Client: The target is a cadherin domain of human protocadherin gamma-B6: EPIRYSIPEELAKGSVVGNLAKDLGLSVLDVSARKLRVSAEKLHFSVDAESGDLLVKNRIDREQICKERRRCELQLEAVVENPLNIFHVIVVIEDVNDHAPQF

The starting nanobody, numbered sequentially, is: EVQLVESGGGLVQAGGSLRLSCAASGFTVSTAVSYWYRQAPGKEREWVAAIDYRGKLNYADSVKGRFTISRDNSKNTVYLQMNSLKPEDTAVYYCNVLVMGRGGNNKMYWGQGTQVTVSS

The predicted pose of the binder on its target:
């Protein structure tokens, strides 16, 4: 089953999405030793080499990425070596304006 | 279950200060990622500040140097200290949290907001 994270849109660079290493059952030592990383094709996210956290790499603008779609899901692959394993990760980007008051 | 209650808003003169509080229940703020957002009349809601579970802080450029996000784990509360307030800071301020779940199943929650009005 893919790992799923939800985050609000418009988060700044460096904002935490989740602890990817922990959710994959990897220790912080494994992050460096097994070169835990996410696919380059989705350059909105990176992995913190010390903690194994999945971080926002570039400010998330839901309207540019998903346009007018109701569900904004980005699919990533997390990759480790020794041995090679590939994990599927989904990041859901929530529209913060869907929670605006109705009055 | 999870509840977020903002307080501390009000009317203040330009150049003044306010401290907003987001009192949390149903989860522990020290293990979550907390945000402040704001929404001015007729505008979209915008991100203001964040504090993550390791204590790392982030701010929008428009508030850097004037606003400080913090938390008090003993009171399970997140704060936004707002100094040097400007009329442009007039908005409803919302607390937003990302509660970390097992295996990456995190959940996002919003408070009801607190009004901040800065008069010139």
């Amino acid at each position: 089953e893919p790992i799923r994270y939800s985050i609000p849109e418009e988060l700044a660079k460096g904002s935490v999405v989740g602890n990817l290493a922990k959710d994959l059952g990897l220790s912080v030592l494994d992050v460096s030793a097994r070169k835990l990383r996410v696919s380059a094709e989705k350059l909105h996210f990176s992995v913190d080499a010390e903690s194994g956290d999945l971080l926002v790499k570039n400010r998330i603008d839901r309207e540019q990425i998903c346009k007018e779609r109701r569900r904004c899901e980005l699919q990533l692959e997390a990759v480790v070596e020794n041995p090679l394993n590939i994990f599927h990760v989904i990041v859901v980007i929530e529209d913060v304006n869907d929670h605006a008051p109705q009055f | 279950e999870v509840q977020l209650v903002e307080s501390g808003g009000g009317l203040v003169q330009a150049g003044g200060s306010l401290r907003l509080s987001c009192a949390a229940s149903g989860f522990t703020v020290s293990t979550a990622v907390s945000y402040w957002y704001r929404q001015a009349p007729g505008k979209e809601r915008e991100w203001v500040a964040a504090i993550d579970y390791r204590g790392k802080l982030n701010y929008a450029d428009s508030v850097k140097g004037r606003f400080t996000i913090s938390r008090d784990n003993s009171k399970n509360t997140v704060y936004l200290q707002m100094n040097s307030l400007k009329p442009e800071d007039t908005a409803v301020y919302y607390c937003n949290v990302l509660v970390m779940g097992r295996g990456g199943n995190n959940k996002m929650y919003w408070g009801q907001g607190t009004q901040v009005t800065v008069s010139s």

Consultant: Every structure and binding effect discussed here is a prediction, not a measurement.

Client: In the first round, how is binding affected by the binder mutations K56N and G103P?

Consultant: Negatively, by prediction. In CDR2, Lys56 grazes the target's Gly14, while asparagine finds no lasting contact. In CDR3, Pro103 rests against the target's Asp23, which glycine only brushes, and the binder's Gly104 gains a backbone hydrogen bond to the target's Arg4. Proline may stiffen the loop unhelpfully, but either mutation could be responsible. The starting design remains the running best.

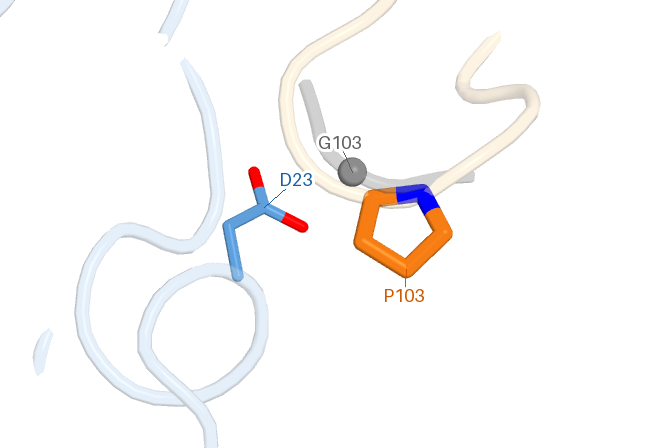
G103P beside the target's Asp23, with the old side chain gray, the new one orange and target residues blue. Here and below, any dashes link polar atoms that lie close in one sampled model; a bond that most other predictions lack is treated as absent in the text.

Client: Give me a call on G104S: keep, cut, or indifferent?

Consultant: Cut; predicted binding worsens. The backbone of Gly104 in CDR3 hydrogen-bonds to the target's Asp23. Serine lies against the target's Ile3 and Arg4 instead, and the binder's Asn106 loses its bond to the target's Ser6 backbone. The loop probably needs a shape that glycine adopts more easily.

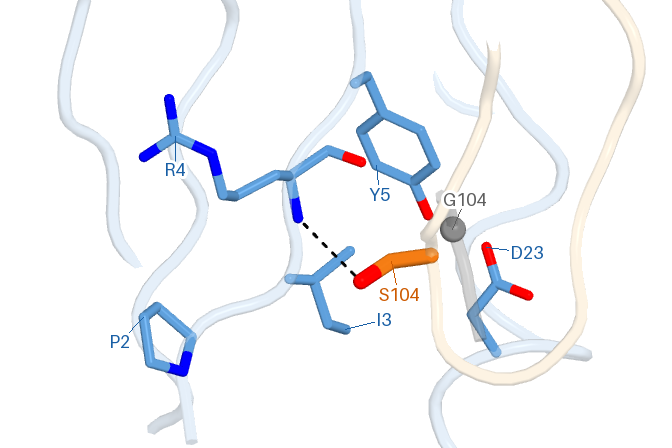
G104S with the target's Ile3, Arg4, Tyr5 and Asp23.

Client: Do Y35D, Y53P and G103V together improve or worsen binding?

Consultant: They worsen it greatly in the prediction, leaving no reliable bound arrangement. Tyr35 in CDR1 covers the target's Pro8 and Leu11, while Tyr53 in CDR2 leans on the target's Val16 and hydrogen-bonds to its Asp53. Losing both rings and putting a charge near nonpolar surface is a plausible cause, though Val103 may contribute.

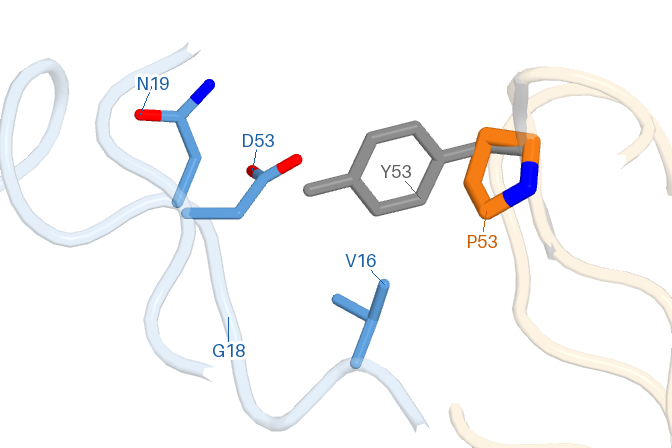
Y53P laid onto the earlier pose, near the target's Val16, Asn19 and Asp53.

Client: Do Y35P and L98F reduce how well the binder holds on?

Consultant: No, the predicted hold is about the same. Pro35 keeps the target's Leu11 but gives up Pro8. In CDR3, Phe98 reaches the target's Ile7, Pro8 and Leu11, where leucine made only glancing contacts, so one ring may compensate for the other. The binder's Met100 gains the target's Val16, but its Arg54 loses a salt bridge to the target's Asp53. Neither mutation is kept.

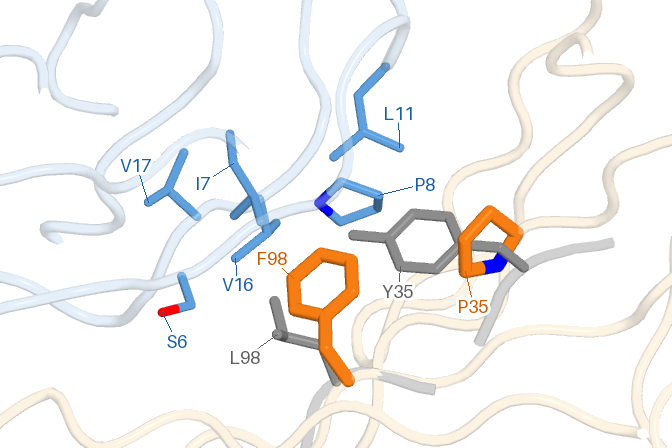
Y35P and L98F around the target's Ile7, Pro8 and Leu11.

Client: Do Y35G, D52E and K56T improve complementarity at the interface?

Consultant: No, predicted binding is far worse, with no dependable placement on the target. Gly35 has no side chain to cover the target's Pro8 and Leu11, and this time no new ring compensates. Lengthening Asp52, which sits against the target's Val16, or shortening Lys56 could also hurt.

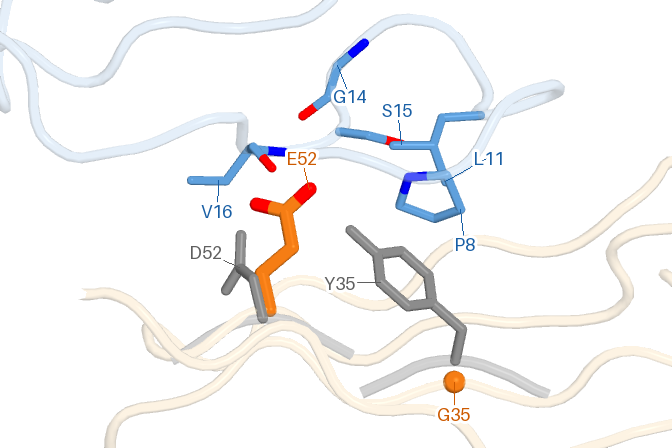
D52E and Y35G laid onto the earlier pose, near the target's Pro8, Leu11 and Val16.

Client: How is binding affected by N58L?

Consultant: Positively, in the prediction. Asn58 in CDR2 only skims the target's loop from Lys13 to Ser15, whereas leucine settles against Gly14 and Ser15. A nonpolar side chain probably covers that surface without the cost of stripping water from an amide. This becomes the running best.

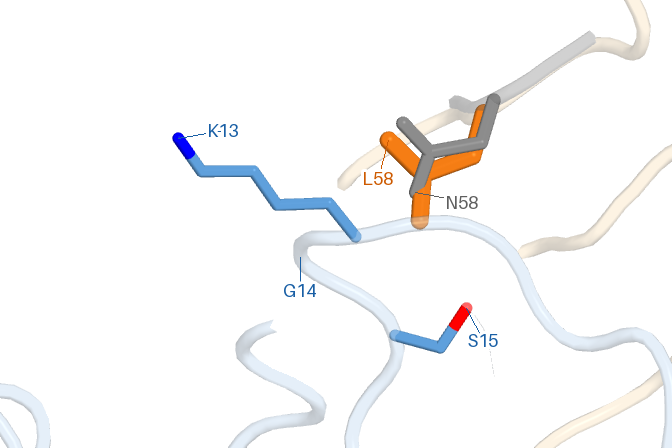
N58L against the target's Lys13, Gly14 and Ser15.

Client: Your call on Y53G, R54G and L58E?

Consultant: Cut; predicted binding falls sharply and no credible complex emerges. In the running best, Tyr53 contacts the target's Val16, Asp53 and Asn19 backbone, and Arg54 forms salt bridges with the target's Asp48 and Asp53. Glycines can offer none of these side-chain contacts, and glutamate replaces the helpful Leu58. Their separate costs are unknown.

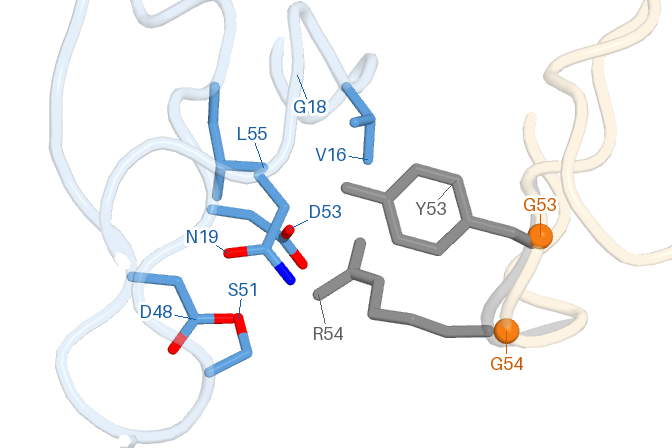
R54G and Y53G laid onto the earlier pose, near the target's Val16, Asp48 and Asp53.

Client: Can you tell me whether Y53K with G103D improves or worsens binding?

Consultant: It is predicted to worsen it greatly, again without a trustworthy pose. Lysine might seem to suit the target's Asp53, but lacks tyrosine's flat face for Val16. Asp103 also brings negative charge near the target's Asp23. Either could explain the result.

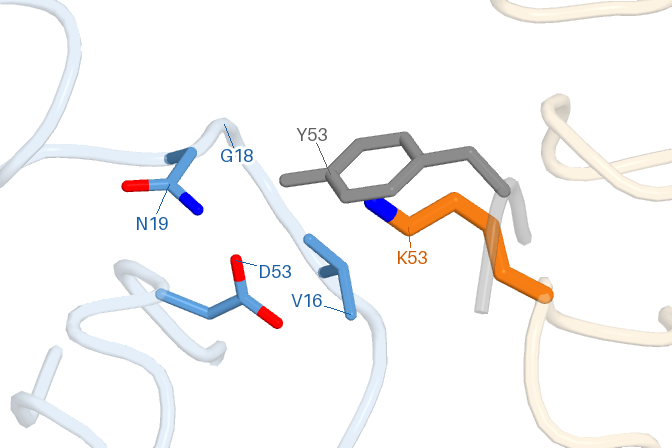
Y53K with the target's Val16, Gly18, Asn19 and Asp53.

Client: Do Y53M, N96L and L98V weaken the binder's hold?

Consultant: No, the predicted hold becomes much firmer. Met53 keeps the target's Val16 but gives up tyrosine's hydrogen bonds. In CDR3, Leu96 presses on the target's Pro8, which asparagine hardly reached, while Val98 touches only lightly, as leucine did. The binder's Glu44 and Lys56 gain hydrogen bonds to the target's Asn97 and Gly14 backbone, respectively, though Arg54 loses the target's Asp48. Better nonpolar cover of Pro8 is a plausible reason, but no mutation is isolated. All three enter the running best.

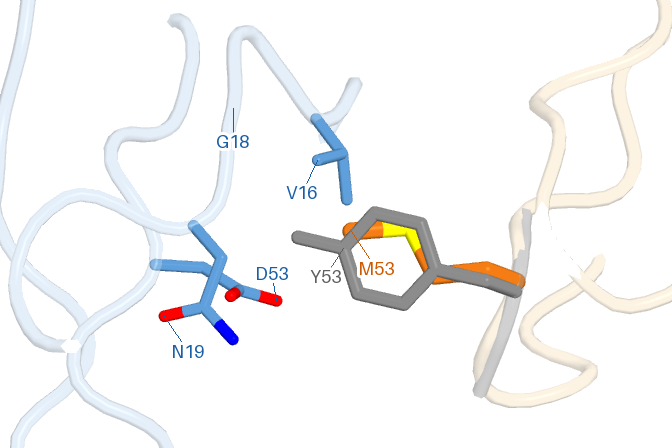
Y53M with the target's Val16, Gly18, Asn19 and Asp53.

Client: Do K56L, L58Q and G103R make a better fit?

Consultant: No, predicted binding is much worse. Leu56 loses lysine's bond to the target's Gly14 backbone. Gln58 trades leucine's packing for hydrogen bonds to the target's Lys13 backbone and Ser15. Arg103 reaches the target's Glu1 and Ile3 but loses the backbone bond that Gly103 now makes to its Asp23. The new polar contacts apparently fail to repay those losses.

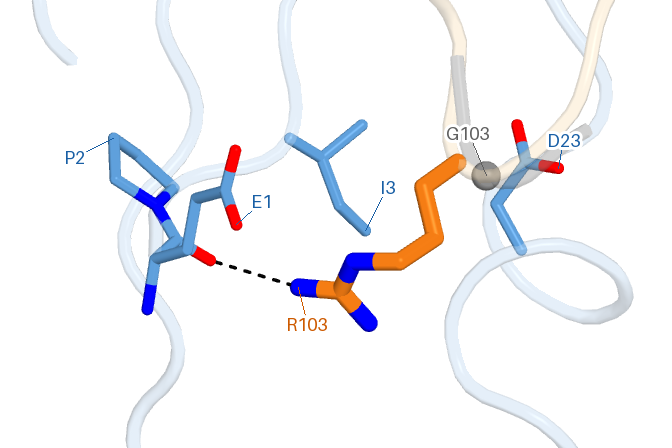
G103R with the target's Glu1, Ile3 and Asp23.

Client: What does N106M do to binding?

Consultant: It harms it severely in the prediction, and no convincing pose remains. Asn106 in CDR3 lies against the target's Tyr5 and Ser6 and hydrogen-bonds to the Ser6 backbone. Methionine is longer and has no amide, so the loop likely loses an anchor on this strand.

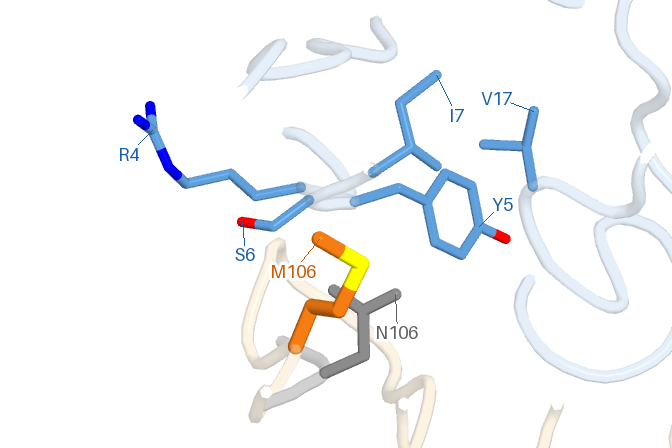
N106M laid onto the earlier pose, near the target's Tyr5, Ser6 and Val17.

Client: R54Y with R102L: keep, cut, or indifferent?

Consultant: Cut; predicted binding is far worse. Tyr54 hydrogen-bonds to the target's Asp53 but loses arginine's salt bridge there and its packing on the target's Ser51. In CDR3, Arg102 has no stable contact and leucine merely brushes the target's Asp23. The lost charge pair is the likelier cause, though unproven.

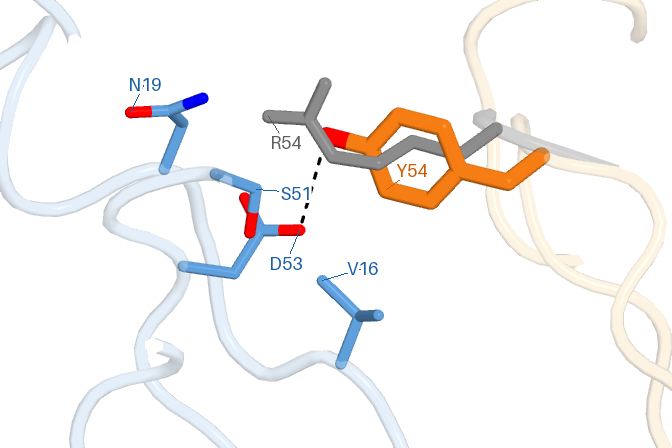
R54Y with the target's Ser51 and Asp53.

Client: Does L96P improve or worsen binding?

Consultant: It worsens it, by prediction. Proline loses leucine's contact with the target's Pro8, and the binder's Met108 comes away from the target's Ser6 and Ile7. This supports a role for Leu96 in covering Pro8, though proline may also distort the base of CDR3.

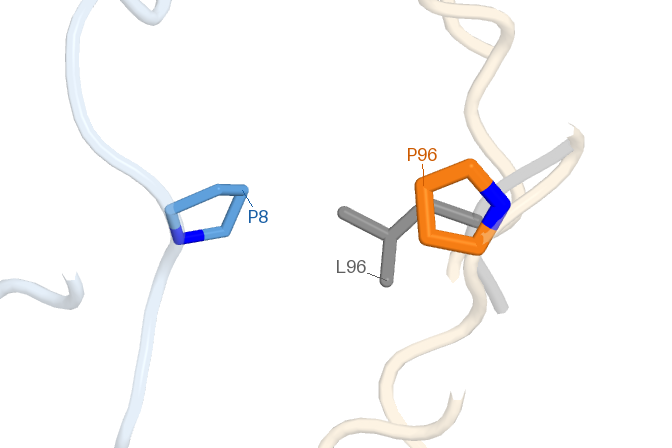
L96P beside the target's Pro8.

Client: Do M53Y and M108L loosen the hold?

Consultant: No, it is predicted to tighten. Restored Tyr53 keeps the target's Val16 and regains hydrogen bonds to its Asp53 and Asn19 backbone. Leu108 in CDR3 retains methionine's contacts with the target's Ser6, Pro8 and Glu94, but not Ile7. The recovered bonds may explain the gain, as may leucine's less flexible side chain. Both join the running best.

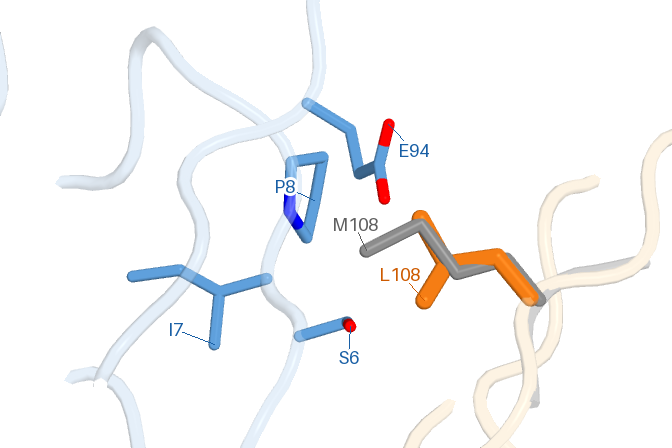
M108L with the target's Ser6, Ile7, Pro8 and Glu94.

Client: Do R54Y and L108H improve complementarity?

Consultant: No, predicted binding drops steeply. His108 keeps leucine's contacts, touches the target's Ile7 and adds hydrogen bonds to its Ser6. However, Tyr54 again forfeits the salt bridge to the target's Asp53, and the binder's Tyr53 loses its bond to the target's Asn19. Histidine's own effect can't be separated out.

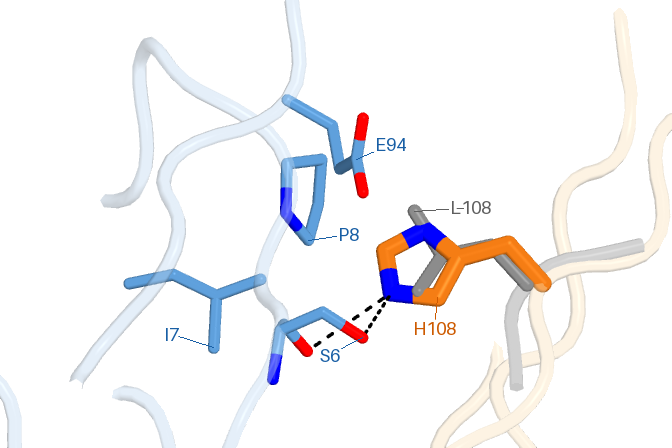
L108H with the target's Ser6, Ile7, Pro8 and Glu94.

Client: How is binding affected by Y53R?

Consultant: Very negatively, in the prediction. Arginine forms a salt bridge with the target's Asp53 but abandons its Val16 and Asn19, and the binder's Arg54 no longer packs against that aspartate. Tyrosine and methionine both cover Val16, which suggests that nonpolar contact matters more here than extra charge.

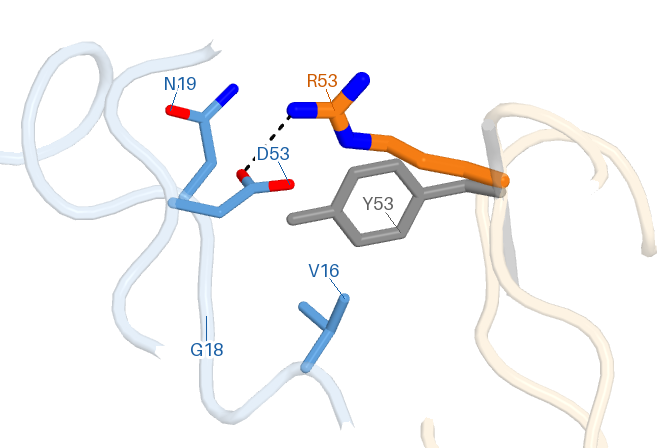
Y53R with the target's Val16, Asn19 and Asp53.

Client: And your call on R54Y with N105G?

Consultant: Cut; predicted binding is much worse. Tyr54 once more replaces the salt bridge with a hydrogen bond. In CDR3, Gly105 bonds to the target's Asp23, losing Asn105's backbone pairing with the target's Arg4, while the binder's Gly103 lets go of Asp23. R54Y fares badly with three different partners, which implicates it without isolating it.

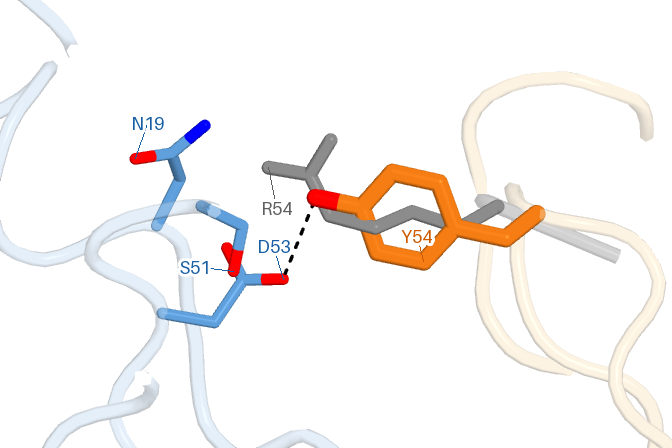
R54Y with the target's Asn19, Ser51 and Asp53.

Client: Does G104A improve or worsen binding?

Consultant: The prediction says it worsens it. Alanine rests on the target's Tyr5 and Asp23 but, like serine, loses glycine's backbone bond to Asp23. Even a methyl group seems to disturb this part of the loop.

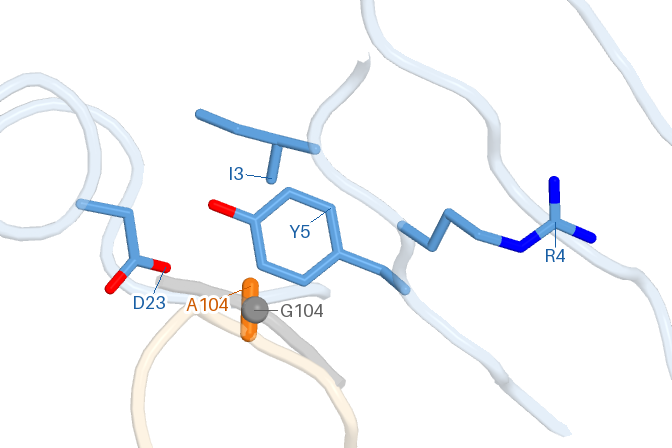
G104A with the target's Ile3, Arg4, Tyr5 and Asp23.

Client: Which design comes out best overall?

Consultant: The one from round fourteen, carrying N58L, N96L, L98V and M108L, with Tyr53 restored. It is predicted to bind far better than the starting design, with a confidently modelled interface.

Its sequence is: EVQLVESGGGLVQAGGSLRLSCAASGFTVSTAVSYWYRQAPGKEREWVAAIDYRGKLLYADSVKGRFTISRDNSKNTVYLQMNSLKPEDTAVYYCLVVVMGRGGNNKLYWGQGTQVTVSS

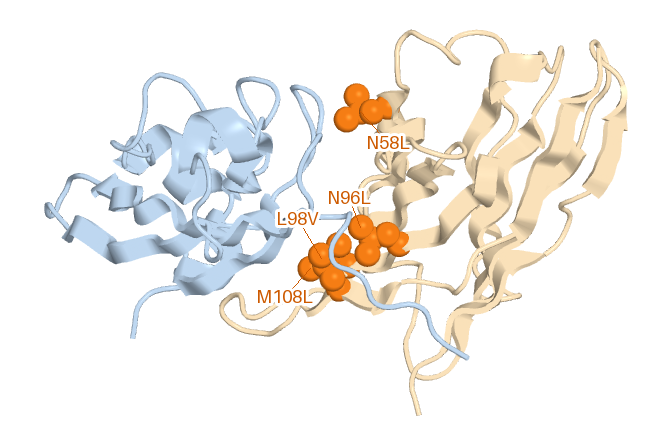
The final complex, with the target pale blue, the binder pale orange and side chains that differ from the start as orange spheres.

Client: What does this target want from a binder?

Consultant: The predictions favor nonpolar cover around the target's Pro8, supplied by the binder's Tyr35, Leu96 and Leu108. Framework residues Tyr37, Arg45, Trp47 and Trp110 extend the interface over the target's Glu9 to Ala12 and Val96 to His99, though no round tests them.

In CDR2, they favor leucine at 58 against the target's Gly14 and Ser15, and tyrosine at 53 to cover its Val16 while making hydrogen bonds. With less direct evidence, they favor Arg54 paired with the target's Asp53 and Lys56 bonded to its Gly14 backbone.

In CDR3, they favor glycine at 104, and probably 103, for backbone bonds to the target's Asp23, and asparagine at 106 to anchor on its Ser6.

They disfavor arginine at 53, proline at 96, methionine at 106 and even small side chains at 104, and they caution against removing Tyr35 without compensation. A new hydrogen bond or salt bridge is no assurance of better predicted binding when it displaces existing packing.